Binder mutations against a GreA/GreB family elongation factor

This site posed the problem of covering aromatic and aliphatic side chains on the target's strands and short helices while also accommodating the polar and charged loops around them. The target was a GreA/GreB family elongation factor from Cellvibrionaceae, possibly a single domain of it. The structures and binding outcomes described here were all computed, not measured.

Target sequence: MASKPKITLTKDVYERLWKLLELVPEDTITNQLEEELERAKIVTPAKLPDDVVTMHSQVTFTVQSTGKTFTYTLVYPTELDNTENKLSILSPIGSAIIGLKQGQEIDWPISKTQRTTVKVDAVSRAD

Starting binder: MSEEEKELLRQIIQFIERDHELIFEIAFGDGSSDKTKEEYEEAYKEFQEEFNEYIEKLRKKLQ

This is the structural model for those sequences.
Amino acid sequence: MASKPKITLTKDVYERLWKLLELVPEDTITNQLEEELERAKIVTPAKLPDDVVTMHSQVTFTVQSTGKTFTYTLVYPTELDNTENKLSILSPIGSAIIGLKQGQEIDWPISKTQRTTVKVDAVSRAD
Amino acid sequence: MSEEEKELLRQIIQFIERDHELIFEIAFGDGSSDKTKEEYEEAYKEFQEEFNEYIEKLRKKLQ
């Protein structure tokens, strides 16, 4: 079976993401996030590895189509503002990288006809 | 839908609209991908159309 990377989440994040998905209409990005949540490994907060992307992680990632690297902090939509480099979990890129481990790659569906690959280069957690 | 859920949805719409151009720039850069100028412009048009369709669905949920 073609392997998509399994994501790892804490129970609280898992439940909040499902609640967000129930609120918004379906589209390509929400369907991908739903599939990832259905395959997720759920762990306690103490067992979540430090190099796994979770909410409020600062993530450095590379987009393969351009070779460019970016650093953003992954947040819930209510936490967006202009004061930091924040990326919403409901954005296409935020949805793609949640729960991935440093070094993992995932296909990113940008639109119905456009895809690229995103690699998680580094993960740092806000304590 | 509760007032709290409506306010959350309104915030989601606002930030998706703000991030839309950024997401396209992250995905395609400034045209440094392997696309021709015409392919880049068509990708942008398609991306914009899909964005507009989704925003309309979100706004309908507020009504």
């Amino acid at each position: 079976m073609a392997s998509k990377p399994k994501i790892t989440l804490t129970k609280d994040v898992y439940e909040r993401l499902w609640k967000l998905l129930e609120l918004v209409p379906e589209d390509t990005i929400t369907n991908q996030l739903e599939e990832e949540l259905e395959r997720a490994k759920i762990v306690t907060p103490a067992k979540l590895p430090d190099d796994v992307v979770t909410m409020h992680s600062q993530v450095t990632f590379t987009v393969q189509s351009t070779g460019k690297t970016f650093t953003y902090t992954l947040v819930y939509p209510t936490e967006l503002d202009n004061t930091e480099n924040k990326l919403s979990i409901l954005s296409p890129i935020g949805s793609a990288i949640i729960g991935l481990k440093q070094g993992q790659e995932i296909d990113w569906p940008i639109s119905k006809t456009q895809r690229t690959t995103v690699k998680v280069d580094a993960v740092s957690r806000a304590d | 839908m509760s007032e709290e859920e409506k306010e959350l949805l309104r915030q989601i719409i606002q930030f998706i609209e703000r991030d839309h151009e950024l997401i396209f720039e992250i995905a395609f850069g400034d045209g440094s991908s392997d696309k021709t100028k015409e392919e880049y412009e068509e990708a942008y048009k398609e991306f914009q159309e899909e964005f507009n369709e989704y925003i309309e669905k979100l706004r309908k949920k507020l009504q």

The binder was a 63-residue miniprotein of two helices joined by a loop. Its first helix ran from target L23, past P77 and L80, to F70, Y72 and I110, while its second lay against the target loops around P25 and K112. Each design was built on the current lead, initially the starting binder, and compared with it. Mutated residues always belong to the binder, and the partners they touch to the target.

Design 1. F15Y/I26Y/Y54N changed F15, which lay on target L80, I26, which rested against F70, Y72 and W108, and Y54, which covered P25 and D27 and hydrogen-bonded to the P25 backbone. Predicted binding was weaker, and no reliable complex emerged. Crowding at 26 or loss of the ring at 54 were possible causes, but could not be separated.

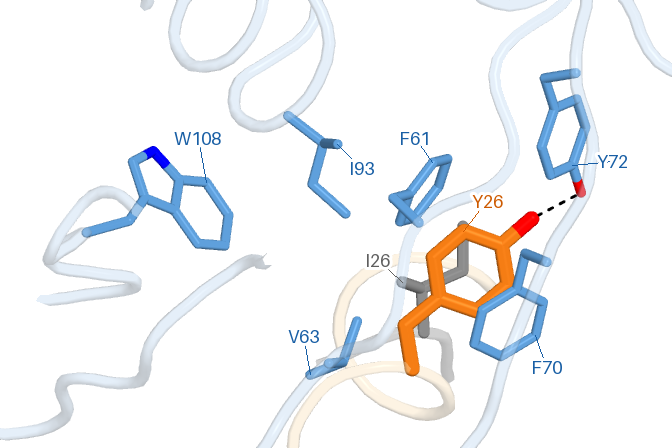
Binder I26Y near target F70, Y72 and W108, with the old side chain gray, the new one orange and target residues blue, as in all close-ups. Only one of the repeated predictions is pictured each time, with dashes for its possible hydrogen bonds; the text follows the consensus of the predictions, so the two can differ.

Design 2. L22N replaced a first-helix leucine that leaned on target Y72. The mutation was predicted to improve binding, and this design became the current lead. The asparagine hydrogen-bonded to Y72, and further along the helix binder L8, Q11 and F15 picked up target L20, T78 and V75, respectively. An amide probably suited the tyrosine's polar hydroxyl better than a hydrocarbon did.

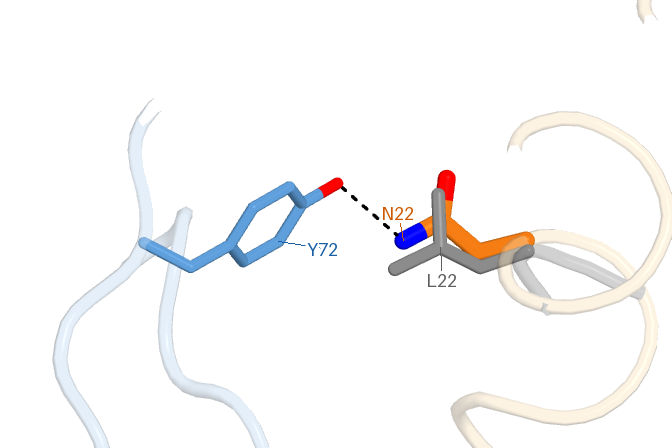
Binder L22N beside target Y72.

Design 3. F47L/Y54V removed two rings from the second helix, F47 on target I110 and Y54 on P25 and D27. The predicted effect was negative. L47 only grazed I110 and S111, while V54 touched I29 and gave up the hydrogen bond to P25. The shorter side chains apparently could not reach the surfaces the rings had covered.

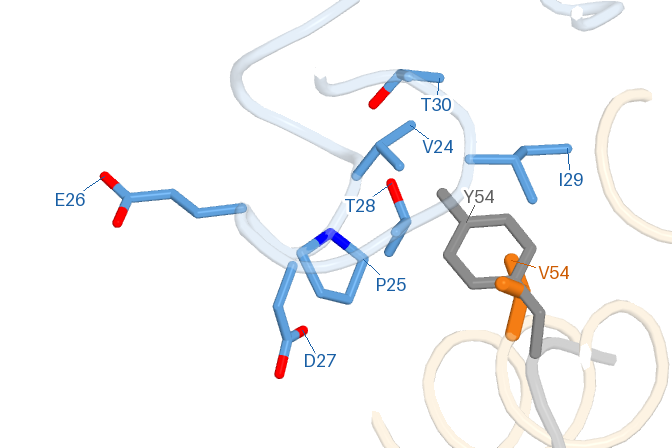
Binder Y54V beside target P25, D27 and I29.

Design 4. R18E reversed the charge of a first-helix arginine that lay on target L80 and hydrogen-bonded to the D81 backbone. Predicted binding was essentially unchanged, and the lead was kept. The glutamate found no lasting partner, though binder E53 gained a salt bridge to target K112. Either the arginine contributed little or shifts elsewhere made up for it.

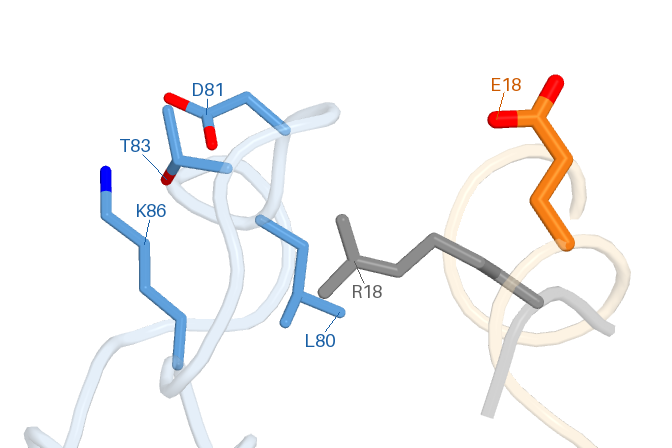
Binder R18E near target L80 and D81.

Design 5. N22K/I26V/F28E altered the hydrogen bond from N22 to target Y72, the packing of I26 among F61, F70, Y72 and I93, and that of F28 on I110 and Q114. Predicted binding was much weaker, with no dependable placement of the binder. Bringing two charges up to a largely nonpolar surface may have been costly, though no one mutation could be blamed.

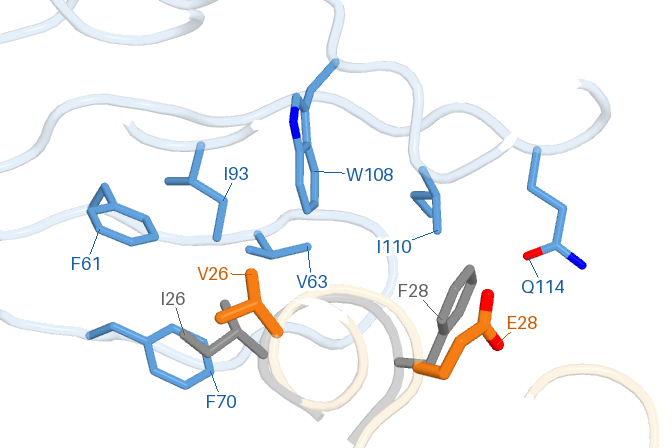
Binder I26V and F28E near target F61, F70, I93 and I110.

Design 6. F15H exchanged a ring nestled among target V75, P77, L80, K86 and S88 for a smaller, more polar one. It was predicted to impair binding. The histidine kept L80 and hydrogen-bonded to the P77 backbone but lost the remaining packing, and binder R18 left L80. The new bond seemingly did not repay the lost coverage.

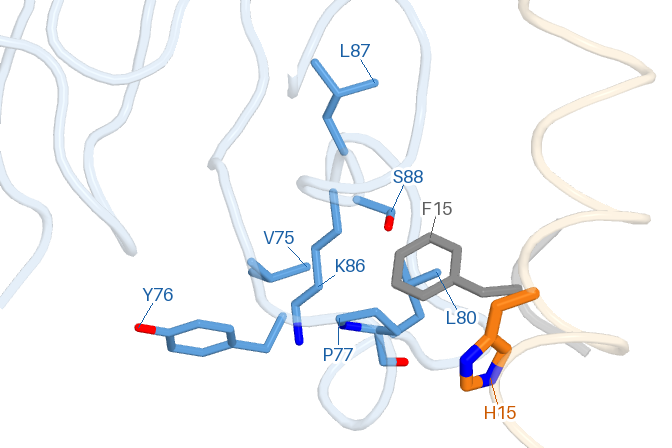
Binder F15H among target V75, P77, L80 and K86.

Design 7. E5F/R18L/Y54H involved E5 on target L23, R18 at L80 and D81, and Y54 on the P25 loop. The predicted effect was strongly negative, and the resulting pose was too uncertain to interpret. Since R18 had already proved replaceable by glutamate, suspicion fell more on the other two positions.

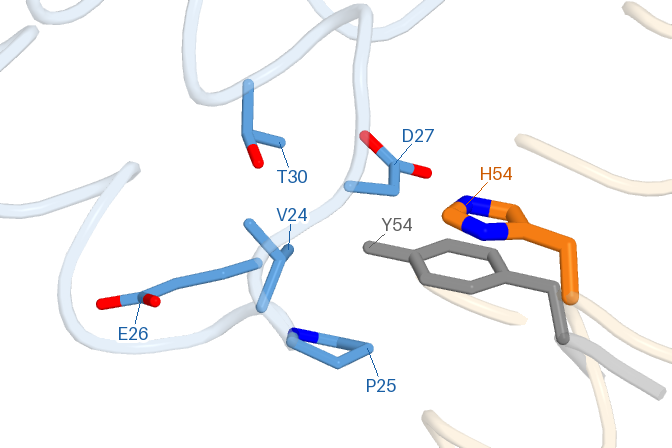
Binder Y54H beside target V24, P25 and D27.

Design 8. Q11E/R18G/K57R changed Q11 on target T78, R18 at L80 and D81, and K57 on P25. Predicted binding was weaker. R57 kept P25 and added a hydrogen bond to the E26 backbone, but E11 scarcely reached T78 and G18 had no stable contact. Glycine may also have loosened the first helix, which lost contacts with target L20, V75 and L90.

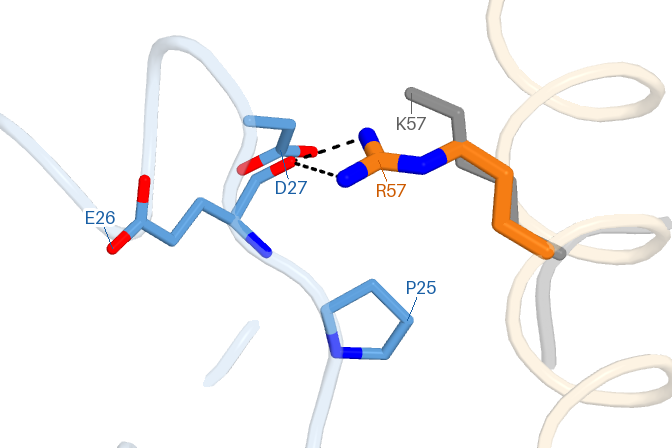
Binder K57R beside target P25, E26 and D27.

Design 9. A27F/E50Y put rings in place of A27, which touched target I110 and hydrogen-bonded through its backbone to S65, and E50, which lay on S111 and K112 and bonded to the K112 backbone. The pair was predicted to impair binding. F27 spread over V63, P92, I93, I110 and T116, while Y50 turned to D27 and I29. Losing the hold on K112, along with binder F15's contacts with V75 and P77, may have outweighed the added packing.

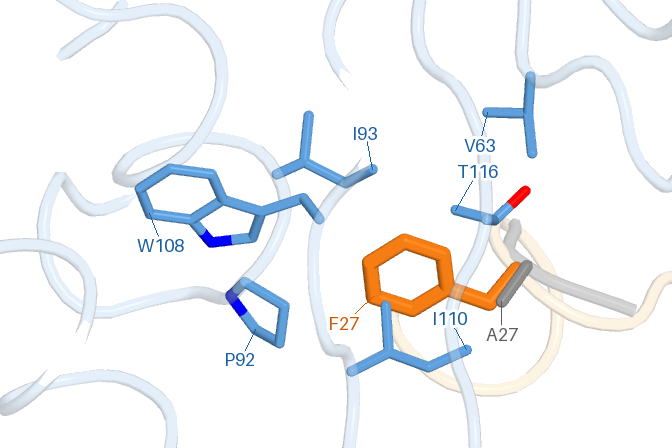
Binder A27F among target V63, P92, I93 and I110.

Design 10. E5V/I12L/I26F changed E5 on target L23, I12 on P77 and L90, and I26 in the hydrophobic pocket between F61, F70, Y72 and I93. Predicted binding was far weaker, and the complex could not be modelled convincingly. As in design 1, a ring at 26 may have been too bulky, although again it had not been tested alone.

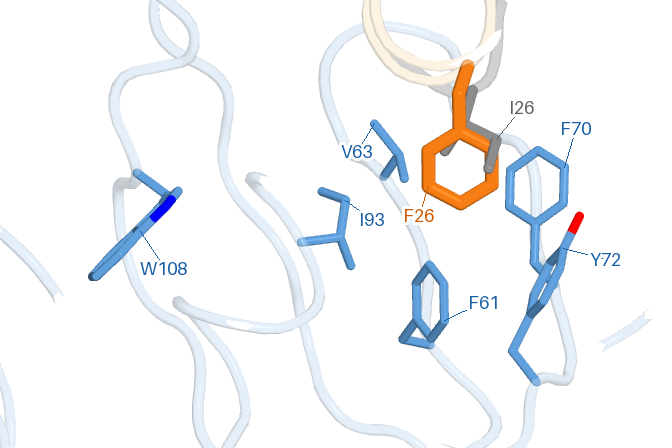
Binder I26F among target F61, F70, Y72 and I93.

Design 11. D19S/E46R/E50W replaced three acids: D19, only just touching target K86, E46, hydrogen-bonded to S111 and T113, and E50, bonded to the K112 backbone. The combination was predicted to impair binding severely and gave no trustworthy pose. Removing negative charge and adding an arginine near target K112 was plausibly unfavorable.

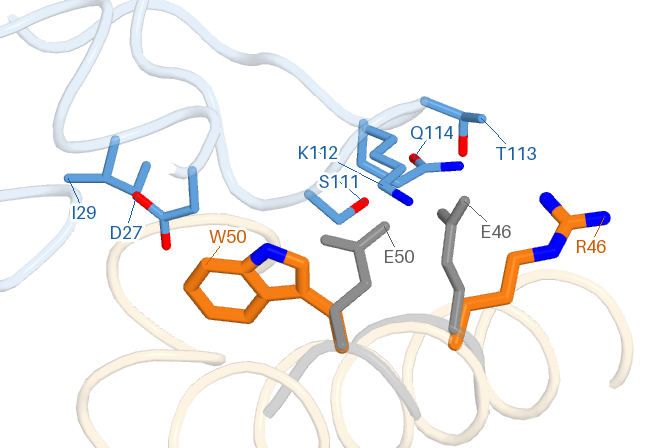
Binder E46R and E50W near target S111, K112 and T113, with the variant laid onto the earlier design's pose.

Design 12. S33D/F47V/Y54H changed the loop residue S33, which brushed target S65 and T66, together with F47 on I110 and Y54 on P25 and D27. The predicted effect was again strongly negative, with no well-defined complex. As in design 3, shrinking both second-helix rings was a likely cause.

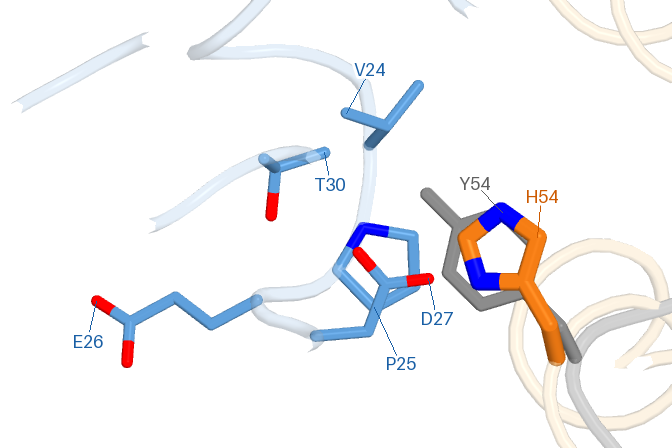
Binder Y54H near target P25, E26 and D27.

Design 13. N22L/I26V/Y54W restored leucine where N22 bonded to target Y72, shortened I26 in its pocket, and enlarged Y54 on the P25 loop. Predicted binding was weaker. W54 preserved the backbone hydrogen bond and added V24, but V26 no longer reached Y72, and L22 merely packed against it. Undoing the gain of design 2 was the simplest explanation.

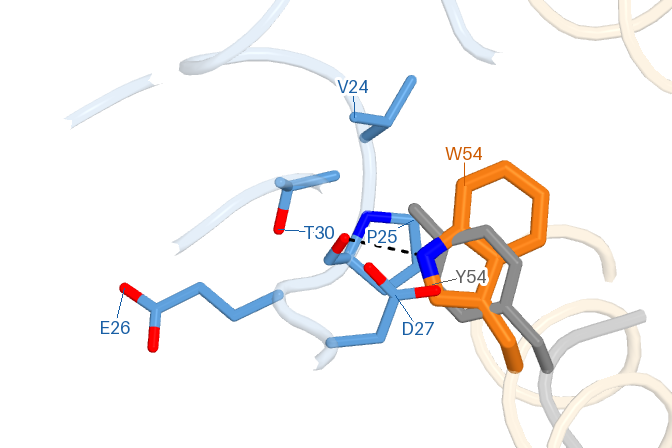
Binder Y54W beside target V24, P25 and D27.

Design 14. F15K/I26V replaced the ring among target V75, P77, L80, K86 and S88, and trimmed the isoleucine against F61, F70, Y72 and I93. Predicted binding was stronger, and both mutations passed into the current lead. K15 lay along P77, T78 and L80 and hydrogen-bonded to the L80 backbone. V26 kept the isoleucine's partners, while binder N22 and A27 gained packing on target Y72 and I93, respectively. Lysine's flexible chain may have combined packing and hydrogen bonding better than histidine had, and valine may have let the helix settle closer, but their shares were unresolved.

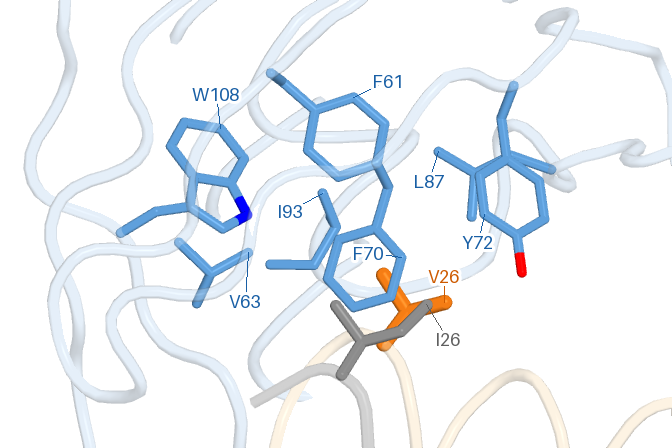
Binder I26V among target F61, F70, Y72, L87 and I93.

Design 15. F28S removed the ring at the end of the first helix that rested on target I110. This single mutation was predicted to impair binding greatly, leaving no credible pose. The phenylalanine probably shielded I110 from water and may have supported the binder's own fold, neither of which a small polar residue could do. It also made F28E a likely contributor in design 5.

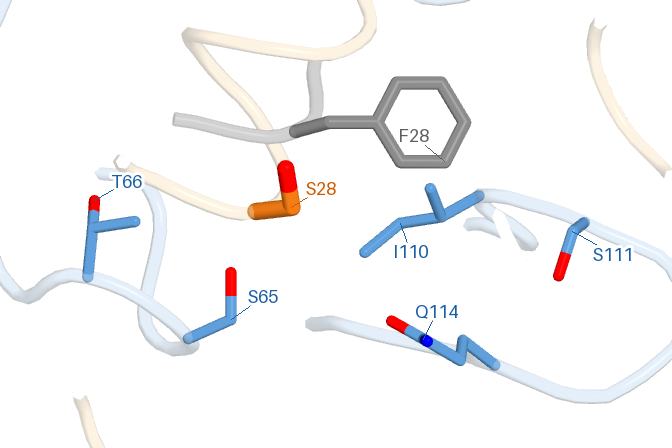
Binder F28S near target I110 and Q114.

Design 16. K35Y changed a loop lysine that had no persistent target contact in the current lead. The predicted effect was negative. The tyrosine packed against and hydrogen-bonded to target S65, and binder S33 reached T66, while binder A27 lost I93. The loop may have gained its contacts at the expense of the first helix's seating.

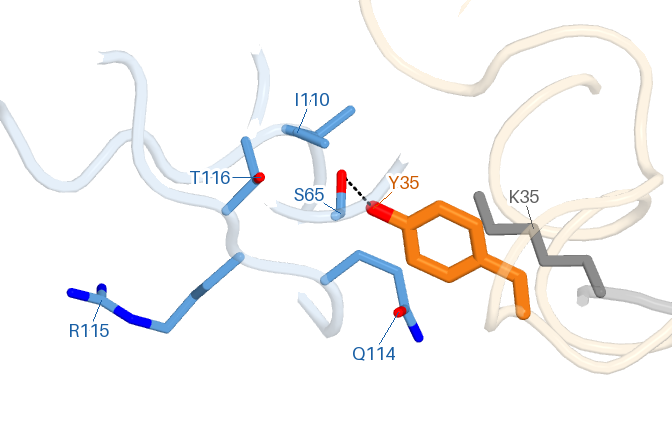
Binder K35Y near target S65, I110 and Q114.

Design 17. I16L/E25F/S33D changed three peripheral residues: I16 skimmed target P77 and L80, E25 skimmed F70, and S33 had no regular partner. The set was predicted to improve binding and became the current lead. F25 now packed on F70, and binder V26 extended to target L87, whereas L16 stayed marginal near L80, S88 and L90, as did D33 near T66. Ring-to-ring packing at F70 was the most appealing explanation, though it was not isolated.

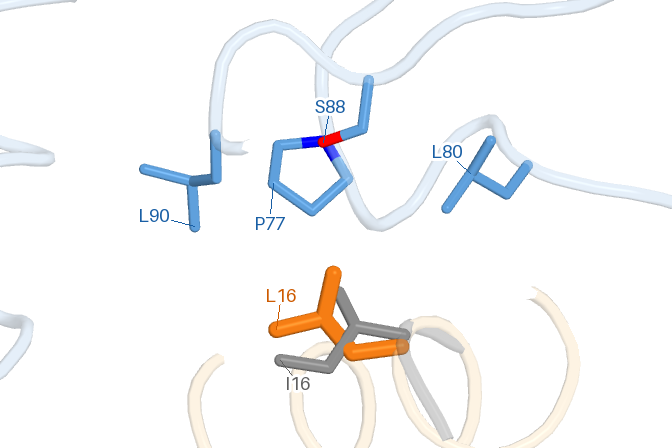
Binder I16L near target P77, L80, S88 and L90.

Design 18. K35Y was made on the new lead, in which the lysine hydrogen-bonded to target Q114. Predicted binding stayed about the same, and the mutation was not kept. Tyrosine also bonded to Q114, and binder D33 formed a salt bridge with target K68. The contrast with design 16 suggested that this substitution depended on how the surrounding loop sat.

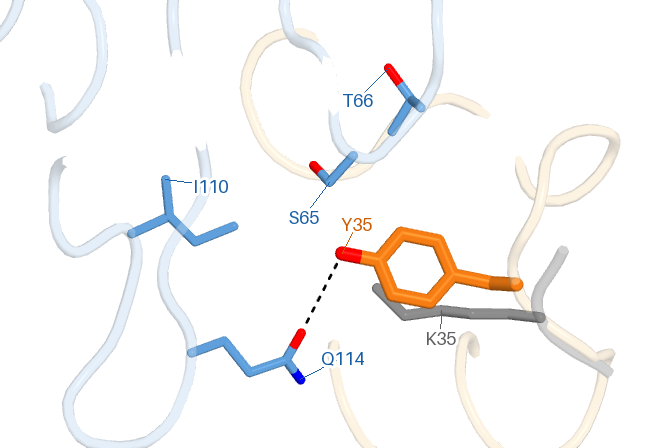
Binder K35Y near target S65, T66 and Q114.

Design 19. Y54W, this time alone, enlarged the ring that covered target P25 and D27 and bonded to the P25 backbone. The predicted effect was neutral, so tyrosine stayed. Tryptophan kept those interactions and added V24, while binder K61 lost its packing on P25. Either large ring with a hydrogen-bond donor appeared to serve, which made Y54W an unlikely cause of the result in design 13.

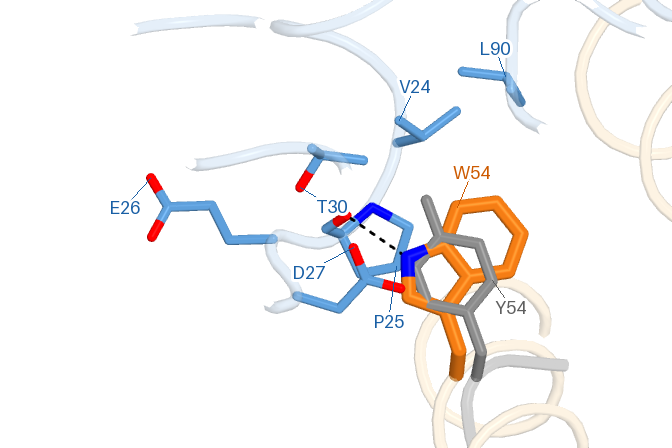
Binder Y54W against target V24, P25 and D27.

The best design overall was design 17, which carried F15K/I16L/N22 in place of L22, together with E25F/I26V/S33D. Its predicted binding was much stronger than that of the starting binder, and its interface was modelled with confidence.

Final binder: MSEEEKELLRQIIQKLERDHENIFFVAFGDGSDDKTKEEYEEAYKEFQEEFNEYIEKLRKKLQ

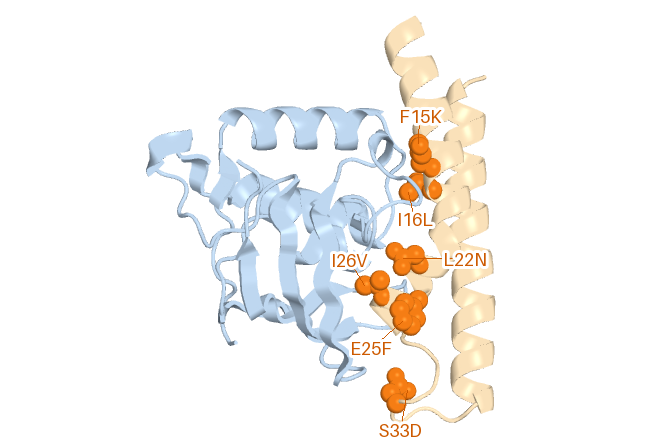
The whole final complex, with the target pale blue, the binder pale orange and the side chains that differ from the start as orange spheres.

The predictions favored a hydrophobic center at the end of the binder's first helix: a compact branched residue at 26 against target F61, F70, Y72, L87 and I93, alanine at 27, and phenylalanines at 25 and 28 on target F70 and I110. Around it, they favored asparagine at 22, hydrogen-bonded to target Y72, and accepted lysine at 15 along target P77 to L80. The support was firmest for binder N22 and F28, where single mutations gave clear effects.

On the second helix, the predictions favored a large ring at 54 able to hydrogen-bond to the target's P25 backbone, and acidic residues such as E50 and E53 facing target K112. Binder positions 18 and 35 showed some tolerance, depending on the substitution and its context.

The clearest mutations to avoid were F28S and F15H. Rings at 26 or 27, smaller residues at 47 or 54, and loss of the acids at 46 or 50 were also disfavored, though only ever in combination with other changes. Added contacts alone did not ensure stronger predicted binding, especially when existing ones were lost in exchange.